# Mutating a minibinder against the sarcosine oxidase gamma subunit

The target is the gamma subunit of sarcosine oxidase from Rhodobacterales.

Target sequence: MRVAKLIALTPCAGLLPIAHGAAEVTEVVPECLVSVAPYAGQNKATSARLKEQVGTGLSAVNRRVGGVTWFGHGTWLVAADVALDGLAAVTDQSDAWAVVEIKGAGATDVLARLVPVDLRAQVFKKNHVAKTMLGHMSVAIVRTGPDAFEIMVMRSMAQTLVHDLDVAMRGVTAR

Starting binder, the first template: HHHLSPEEQLQLELLLEQLEFIENGEEDPNQDPLFSRQLKRAYKKFRKRMGGKLNLEQKKEFFFEFSKAAPFETVTN

A model of the two together, with the target as the first chain:
């Protein structure tokens, strides 16, 4: 019997988890991610078809609803495969993004060292989405809970993202 | 018609075995679940694009396309 097998390499393989003080970072590995970009005039029809397939339509700008996340101008990420022929460009993104979760009582303080957007809970609420910078990297950030955020960056930037978070976490702890 | 290195040949053989599981609607309990899901998703889309059942040369084309898009490694006991 053959004993060799193939295993997937995740973007943060060998880099996570990390924990310092009141913050912890773990990798999130989506089973599926697709980008959805409706063709001109097709937002409403796309949203209706999406709701039929995944239970929710296109989210508002800067919002996530269920598995549907606004992801920049005219583009959404959907955490499921979808059939939108004739309505939207659908592109497999499942291997394009490094996704991490930072959580803990220190998470907001850590991100405040790196991100120029005001992330306080009274202004950046659960399921709010920001497309912004973390250090010099373009990222998407979603608040997922009172002390939890999801951060998405291009896969090629996974090591840099984890490094910057580690340095910031150590900096918060060293105070 | 490119000659494959020994490592690439092993990876191709392992991948072809996994495509048989997909074609038979079966799960391989000894395979990495993440790899299996990524492979199944990509293979389904490739078959649809190619118009149905694939011959060996088309499966090799799929192998090279998949390998570029979805990093993986070989693990041996």
């Amino acid at each position: 019997m053959r004993v060799a097998k193939l295993i997937a390499l995740t973007p943060c393989a060998g880099l996570l988890p990390i924990a310092h003080g009141a913050a912890e970072v773990t990798e999130v590995v989506p089973e599926c991610l697709v980008s959805v970009a409706p063709y001109a005039g097709q937002n409403k029809a796309t949203s209706a078809r999406l709701k039929e397939q995944v239970g929710t339509g296109l989210s508002a700008v800067n919002r996530r609803v269920g598995g549907v996340t606004w992801f920049g101008h005219g583009t959404w990420l959907v955490a499921a495969d979808v059939a939108l022929d004739g309505l939207a460009a659908v592109t497999d993104q499942s291997d394009a993004w490094a996704v991490v979760e930072i959580k803990g009582a220190g998470a907001t303080d850590v991100l405040a060292r790196l991100v120029p957007v005001d992330l306080r809970a009274q202004v950046f609420k659960k399921n709010h989405v920001a497309k912004t910078m973390l250090g010099h990297m373009s990222v998407a950030i979603v608040r997922t809970g009172p002390d939890a955020f999801e951060i998405m960056v291009m896969r090629s930037m996974a090591q840099t993202l984890v490094h910057d978070l580690d340095v910031a976490m150590r900096g918060v702890t060293a105070r | 018609h490119h000659h494959l290195s020994p490592e690439e040949q092993l990876q191709l053989e392992l991948l072809l075995e996994q495509l048989e599981f997909i074609e038979n609607g079966e799960e391989d309990p000894n395979q990495d679940p993440l790899f299996s899901r990524q492979l199944k998703r990509a293979y389904k889309k490739f078959r649809k694009r190619m118009g149905g059942k694939l011959n060996l040369e088309q499966k090799k084309e799929f192998f090279f396309e998949f390998s570029k898009a979805a990093p993986f490694e070989t693990v041996t006991n």

Every structure and every effect on binding described here is computed, not measured.

## 1. V75S

What happens when V75, in the binder's strand, becomes a small, polar serine?

Result: The modelled interaction gets much weaker. V75 forms a backbone hydrogen bond with target K5 and rests against target I7, whereas the serine candidate cannot be placed reliably. Valine's branched, nonpolar side chain probably both favors the strand shape and covers I7.

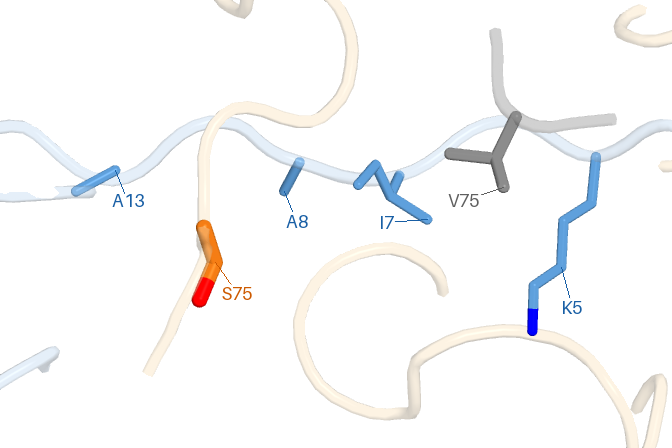
V75S laid onto the template's pose near target K5, I7, A8 and A13, with the old side chain gray, the new one orange and target residues blue. Dashes in these pictures mark polar contacts in a single prediction; only those that persist from model to model count as bonds in the text.

## 2. E17D and E73K

What if the binder's first helix takes a shorter acid, E17D, while E73K reverses a charge in its strand?

Result: Predicted binding is about the same. Neither acid at position 17 touches the target steadily. K73 keeps the backbone bond to target I7 and the contact with target L9, and also leans on I7. A backbone bond needs no particular charge, which may explain the tolerance.

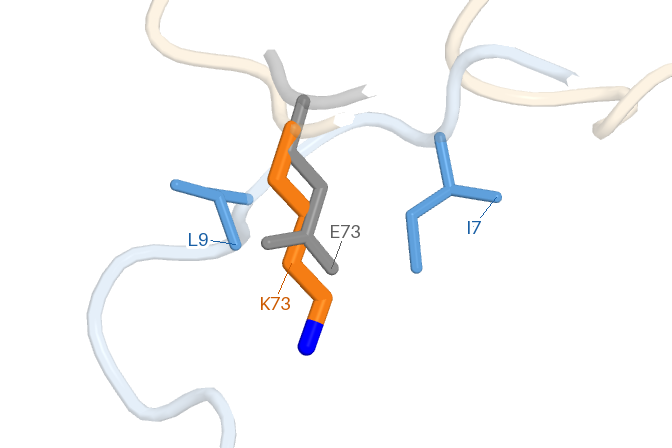
E73K beside target I7 and L9.

## 3. T74E

How does the binder's strand respond to a glutamate, T74E?

Result: The mutation is predicted to weaken binding. T74 only grazes target A4, K5 and L6, and the candidate has no dependable placement, so contacts explain little. Threonine's preference for strands may be what is missed.

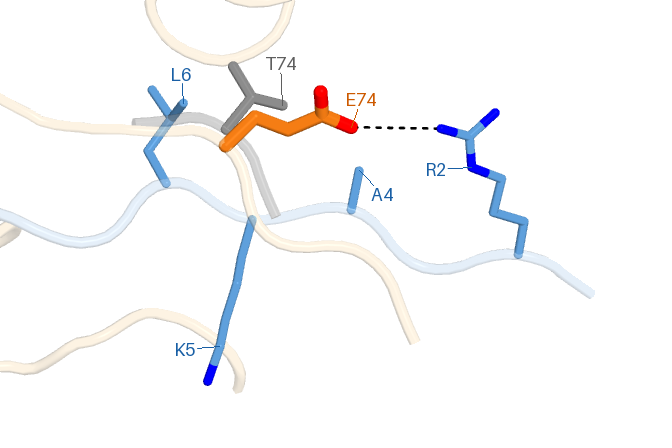
T74E near target R2, A4, K5 and L6.

## 4. E73W

What does a large aromatic ring, E73W, do in the same strand?

Result: The modelled interaction becomes far weaker. E73 pairs with the backbone of target I7 and touches target L9; with tryptophan, the binder's position is uncertain. Since lysine is tolerated here, bulk is a likelier cause than loss of the negative charge.

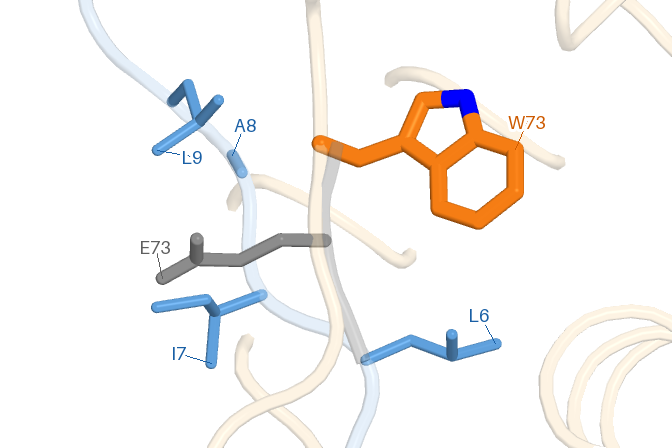
E73W alongside target L6, I7, A8 and L9.

## 5. P71Y and T74D

What follows from combining P71Y, just before the binder's strand, with T74D inside it?

Result: Together they are predicted to weaken binding greatly. P71 makes a backbone bond with target L9 and nestles against L9 and target R155, but the candidate finds no convincing fit. Losing proline's rigidity could matter, as could adding aspartate, a poor strand former. Their effects cannot be separated here.

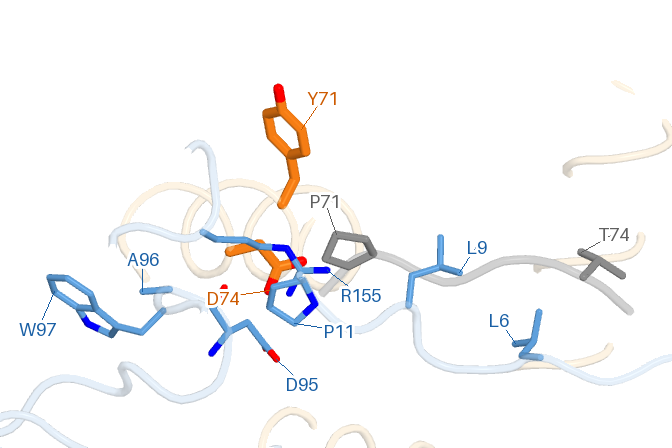
P71Y and T74D laid onto the template's pose, with target L6, L9, P11, D95, A96, W97 and R155.

## 6. R41L and A69Y

What about R41L in the binder's second helix, together with A69Y in its third?

Result: The modelled interaction gets weaker. R41 forms a salt bridge with target D92 and a hydrogen bond to the backbone of target E31, while A69 only brushes target D95. Leucine's side chain can make neither of arginine's bonds, but the new arrangement is uncertain and either mutation could contribute.

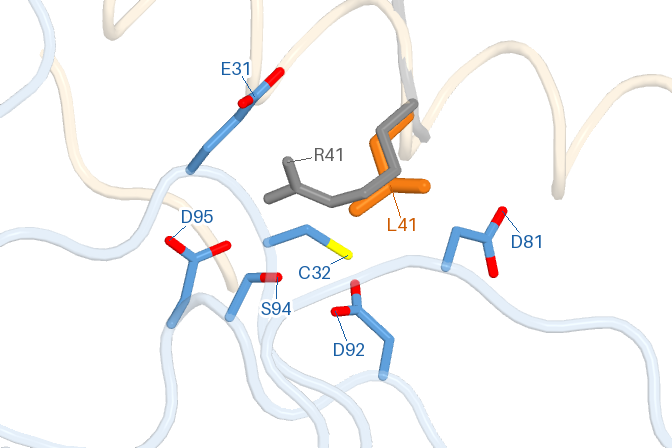
R41L among target E31, C32, D81, D92, S94 and D95.

## 7. P71W

What happens if the binder's proline changes alone, as P71W?

Result: This is predicted to weaken binding. The proline's contacts with target L9 and R155 give way to a complex too uncertain to interpret. Both candidates with an aromatic ring here lose ground, suggesting that a compact, rigid residue suits the entry to the strand.

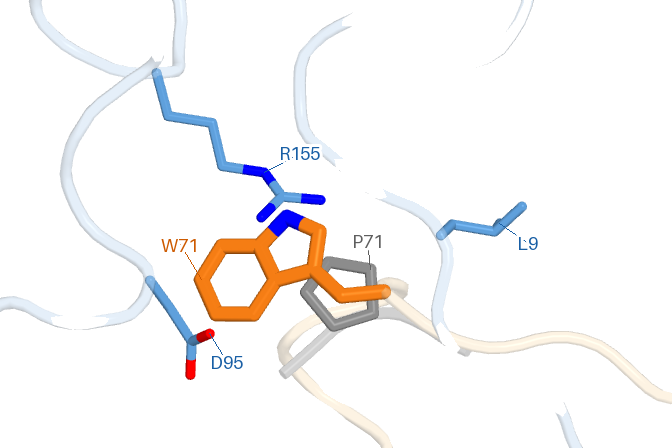
P71W near target L9, D95 and R155.

## 8. E73R

How does arginine, E73R, fare in the binder's strand?

Result: The modelled interaction is essentially unchanged. R73 retains glutamate's backbone bond to target I7 and its contact with target L9. Glutamate, lysine and arginine all have flexible hydrocarbon stems, which can presumably lie against leucine while leaving the charge in water.

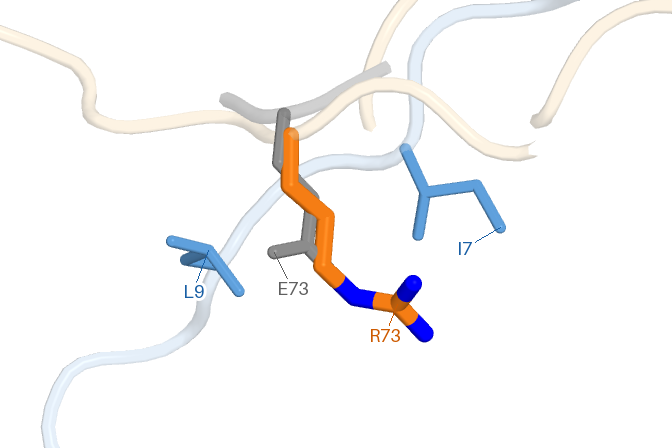
E73R beside target I7 and L9.

## 9. A70Y and E73K

What if E73K is paired with A70Y, in the loop before the binder's strand?

Result: The pair is predicted to strengthen binding, and this candidate becomes the template. A70 only skims target D95, whereas Y70 reaches target D92 with a hydrogen bond. K73 keeps the contacts with target I7 and L9. Elsewhere, binder R41 gains a contact with target C32 and a salt bridge with target D81, while binder Q38 loses its hydrogen bond to D95.

A hydroxyl donor plausibly suits this acidic patch. Tyrosine is not tested alone, however, so the gain belongs to the pair.

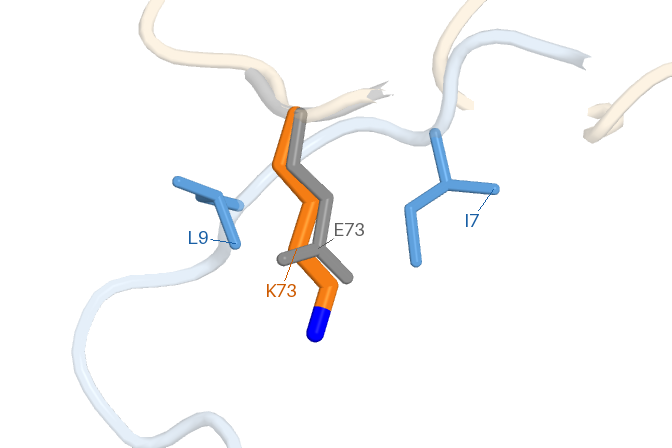
E73K with target I7 and L9.

## 10. T76V

Does swapping a hydroxyl for a methyl, T76V, matter late in the binder's strand?

Result: Predicted binding hardly moves. T76 lies against target A4, while valine only brushes target V3 and A4, and binder L14 loses a contact with target R2. The hydroxyl appears dispensable.

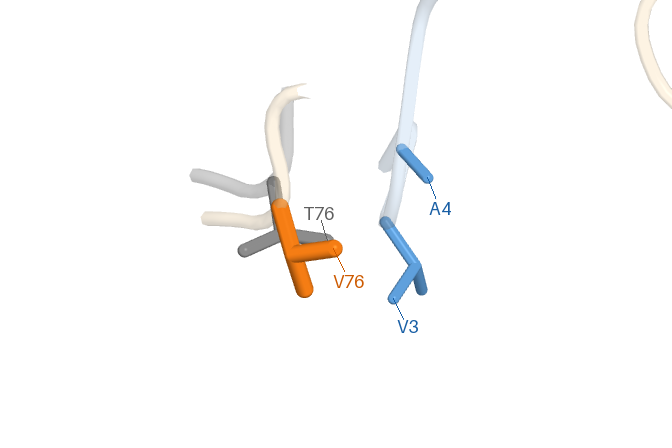
T76V near target V3 and A4.

## 11. T76I and N77Q

What do two larger side chains, T76I and N77Q, do at the binder's tail?

Result: The modelled interaction stays about level. Position 76 trades target A4 for target R2, and Q77 keeps asparagine's backbone bond to target V3. R2 loses its contact with binder L14 and its salt bridge with binder E17, so gains and losses may cancel.

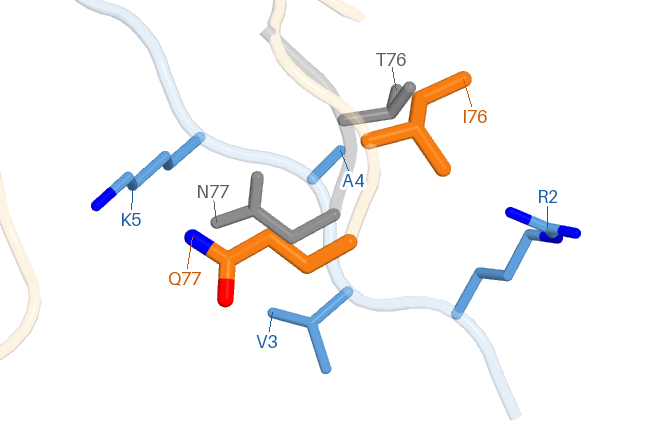
T76I and N77Q alongside target R2, V3, A4 and K5.

## 12. T76I

What does the binder mutation T76I do by itself?

Result: There is no appreciable change in predicted binding. The same shift from target A4 to R2 appears, with the same losses at binder L14 and E17. Isoleucine alone is therefore enough for that rearrangement.

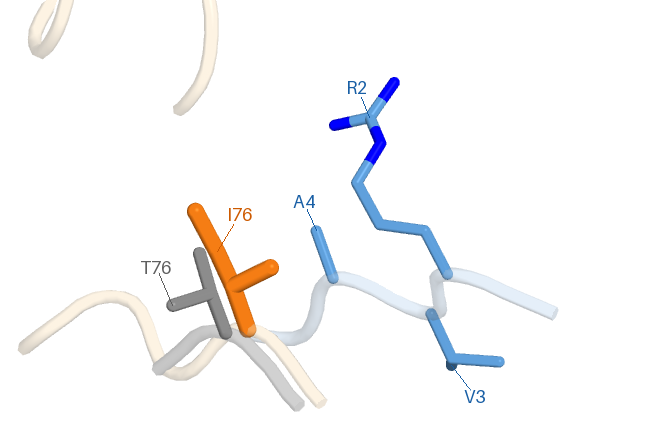
T76I near target R2, V3 and A4.

## 13. K53S

What comes of removing a positive charge from a binder loop with K53S?

Result: The modelled interaction holds steady. Neither residue has a lasting contact with the target, which probably explains the indifference. Binder L14 loses touch with target R2, at no evident cost.

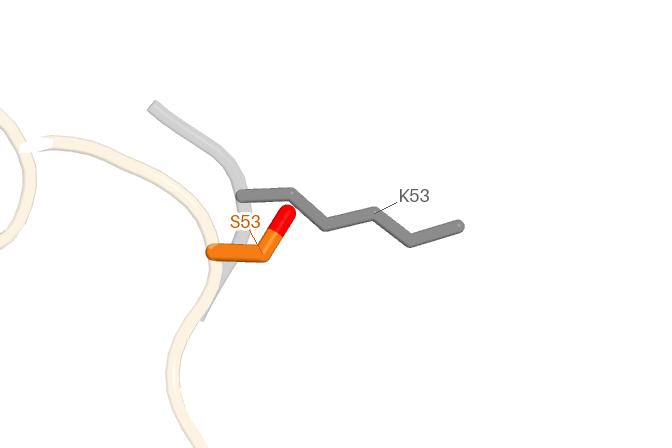
K53S, with no target residue close enough to draw.

## 14. R41V

What if the binder's second helix takes a short, nonpolar side chain, R41V?

Result: The mutation is predicted to weaken binding. In this template, R41 touches target C32 and D81 and forms salt bridges with target D81 and D92. Valine makes no steady contact, and binder L14 again lets go of target R2. The acidic patch seems to call for arginine's reach and charge.

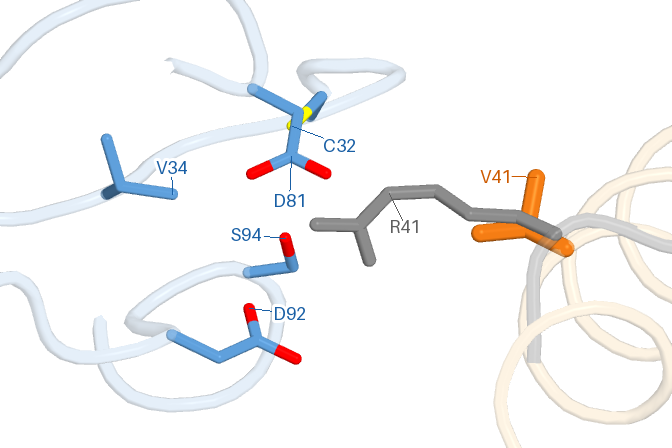
R41V among target C32, V34, D81, D92 and S94.

## 15. R41Q and K73E

How does the binder fare with polar but neutral R41Q, while K73E restores its original glutamate?

Result: The modelled interaction weakens. Q41 merely grazes target E31 and C32, without arginine's salt bridges, while E73 preserves the contacts with target I7 and L9. The lost bridges are a plausible cause, consistent with R41V, though K73E may contribute.

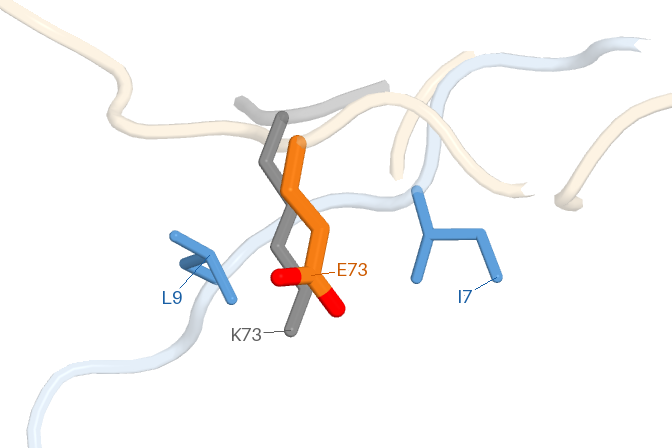
K73E beside target I7 and L9.

## 16. N77Q

Does lengthening the binder's terminal residue, N77Q, matter on its own?

Result: Predicted binding remains much as it is. Both residues make the backbone bond to target V3, which apparently does not depend on this extra length. The contact between binder L14 and target R2 drops away.

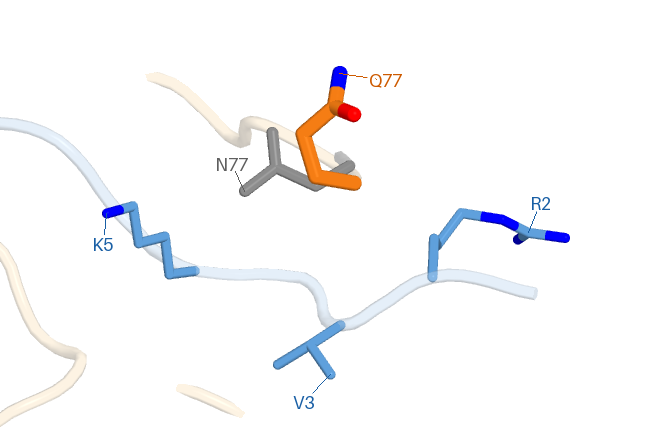
N77Q near target R2, V3 and K5.

## 17. Q31W

What does Q31W do in the loop before the binder's second helix?

Result: The modelled interaction is about as strong as before. Q31 scarcely reaches target K5 and L6, whereas tryptophan settles against both. Binder F35 gains a contact with target A8, but binder E17 loses its salt bridge with target R2. Extra contact need not bring a net gain.

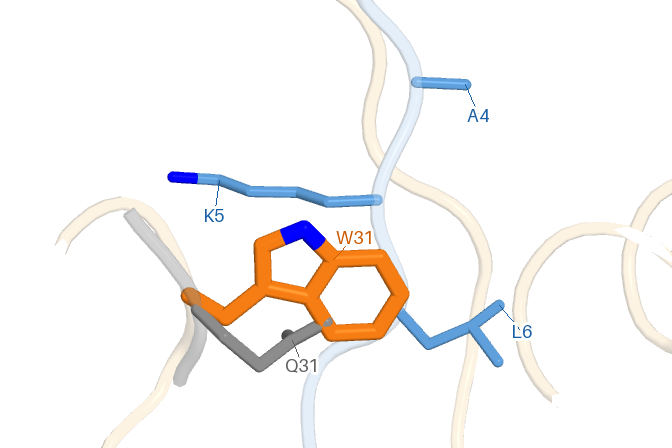
Q31W alongside target A4, K5 and L6.

## 18. L34T

What happens when L34T puts a smaller, more polar residue in the binder's second helix?

Result: The modelled interaction gets much stronger, and this candidate becomes the template. L34 touches target A8 and V29; threonine keeps only A8. Further along the helix, binder R37 gains a salt bridge with target D95, and binder Q38 rests against D95 and hydrogen bonds to it. Binder L14, R37 and R41 lose contacts with target R2, E31 and C32, respectively.

The benefit is probably indirect: a smaller side chain may let the helix settle with its polar residues facing D95.

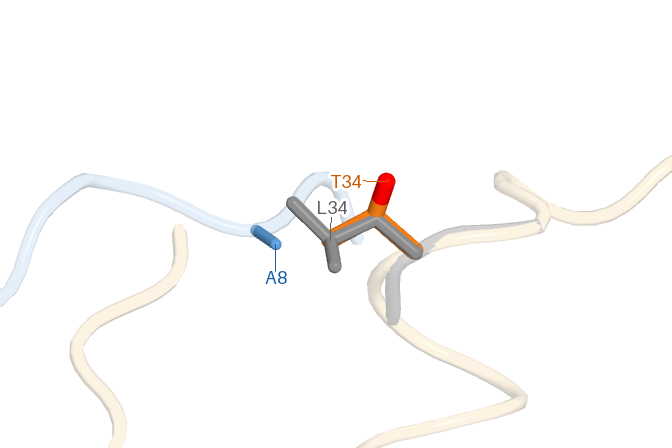
L34T beside target A8, with the previous binder laid onto the new pose.

## What the target wants from a binder

The best design carries A70Y, E73K and L34T, and is predicted to bind much more strongly than the starting binder, with a confidently modelled interface.

Final sequence: HHHLSPEEQLQLELLLEQLEFIENGEEDPNQDPTFSRQLKRAYKKFRKRMGGKLNLEQKKEFFFEFSKAYPFKTVTN

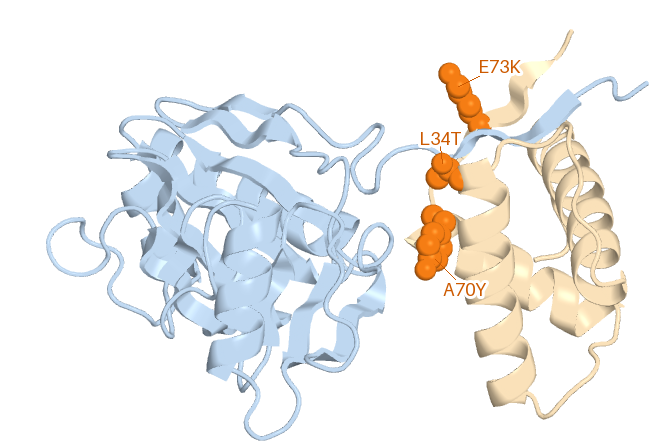
The whole final complex, with the target pale blue, the binder pale orange and side chains that differ from the start as orange spheres.

The predictions favor backbone pairing along the target's N-terminal stretch: binder P71, K73, V75 and N77 bond to target L9, I7, K5 and V3, respectively. This binder segment does best with proline at 71, a flexible side chain at 73, and branched strand formers at 74 and 75. Alongside it, binder Q11, L14, F35 and F72 gather around target L6, and binder D32 bonds to the backbone of target A8.

They also favor positive charges and hydrogen bond donors facing target D92 and D95, supplied by binder R37, Q38 and R41, with threonine preferred over leucine at 34. Binder Y70, favored together with K73, ends up against target R155, so its earlier bond to D92 appears not to be essential.

The predictions argue against serine at binder position 75, an acid at 74, bulky rings at 71 or 73, and neutral replacements for R41. The mutations tried at 17, 31, 53, 76 and 77 make little difference to modelled binding.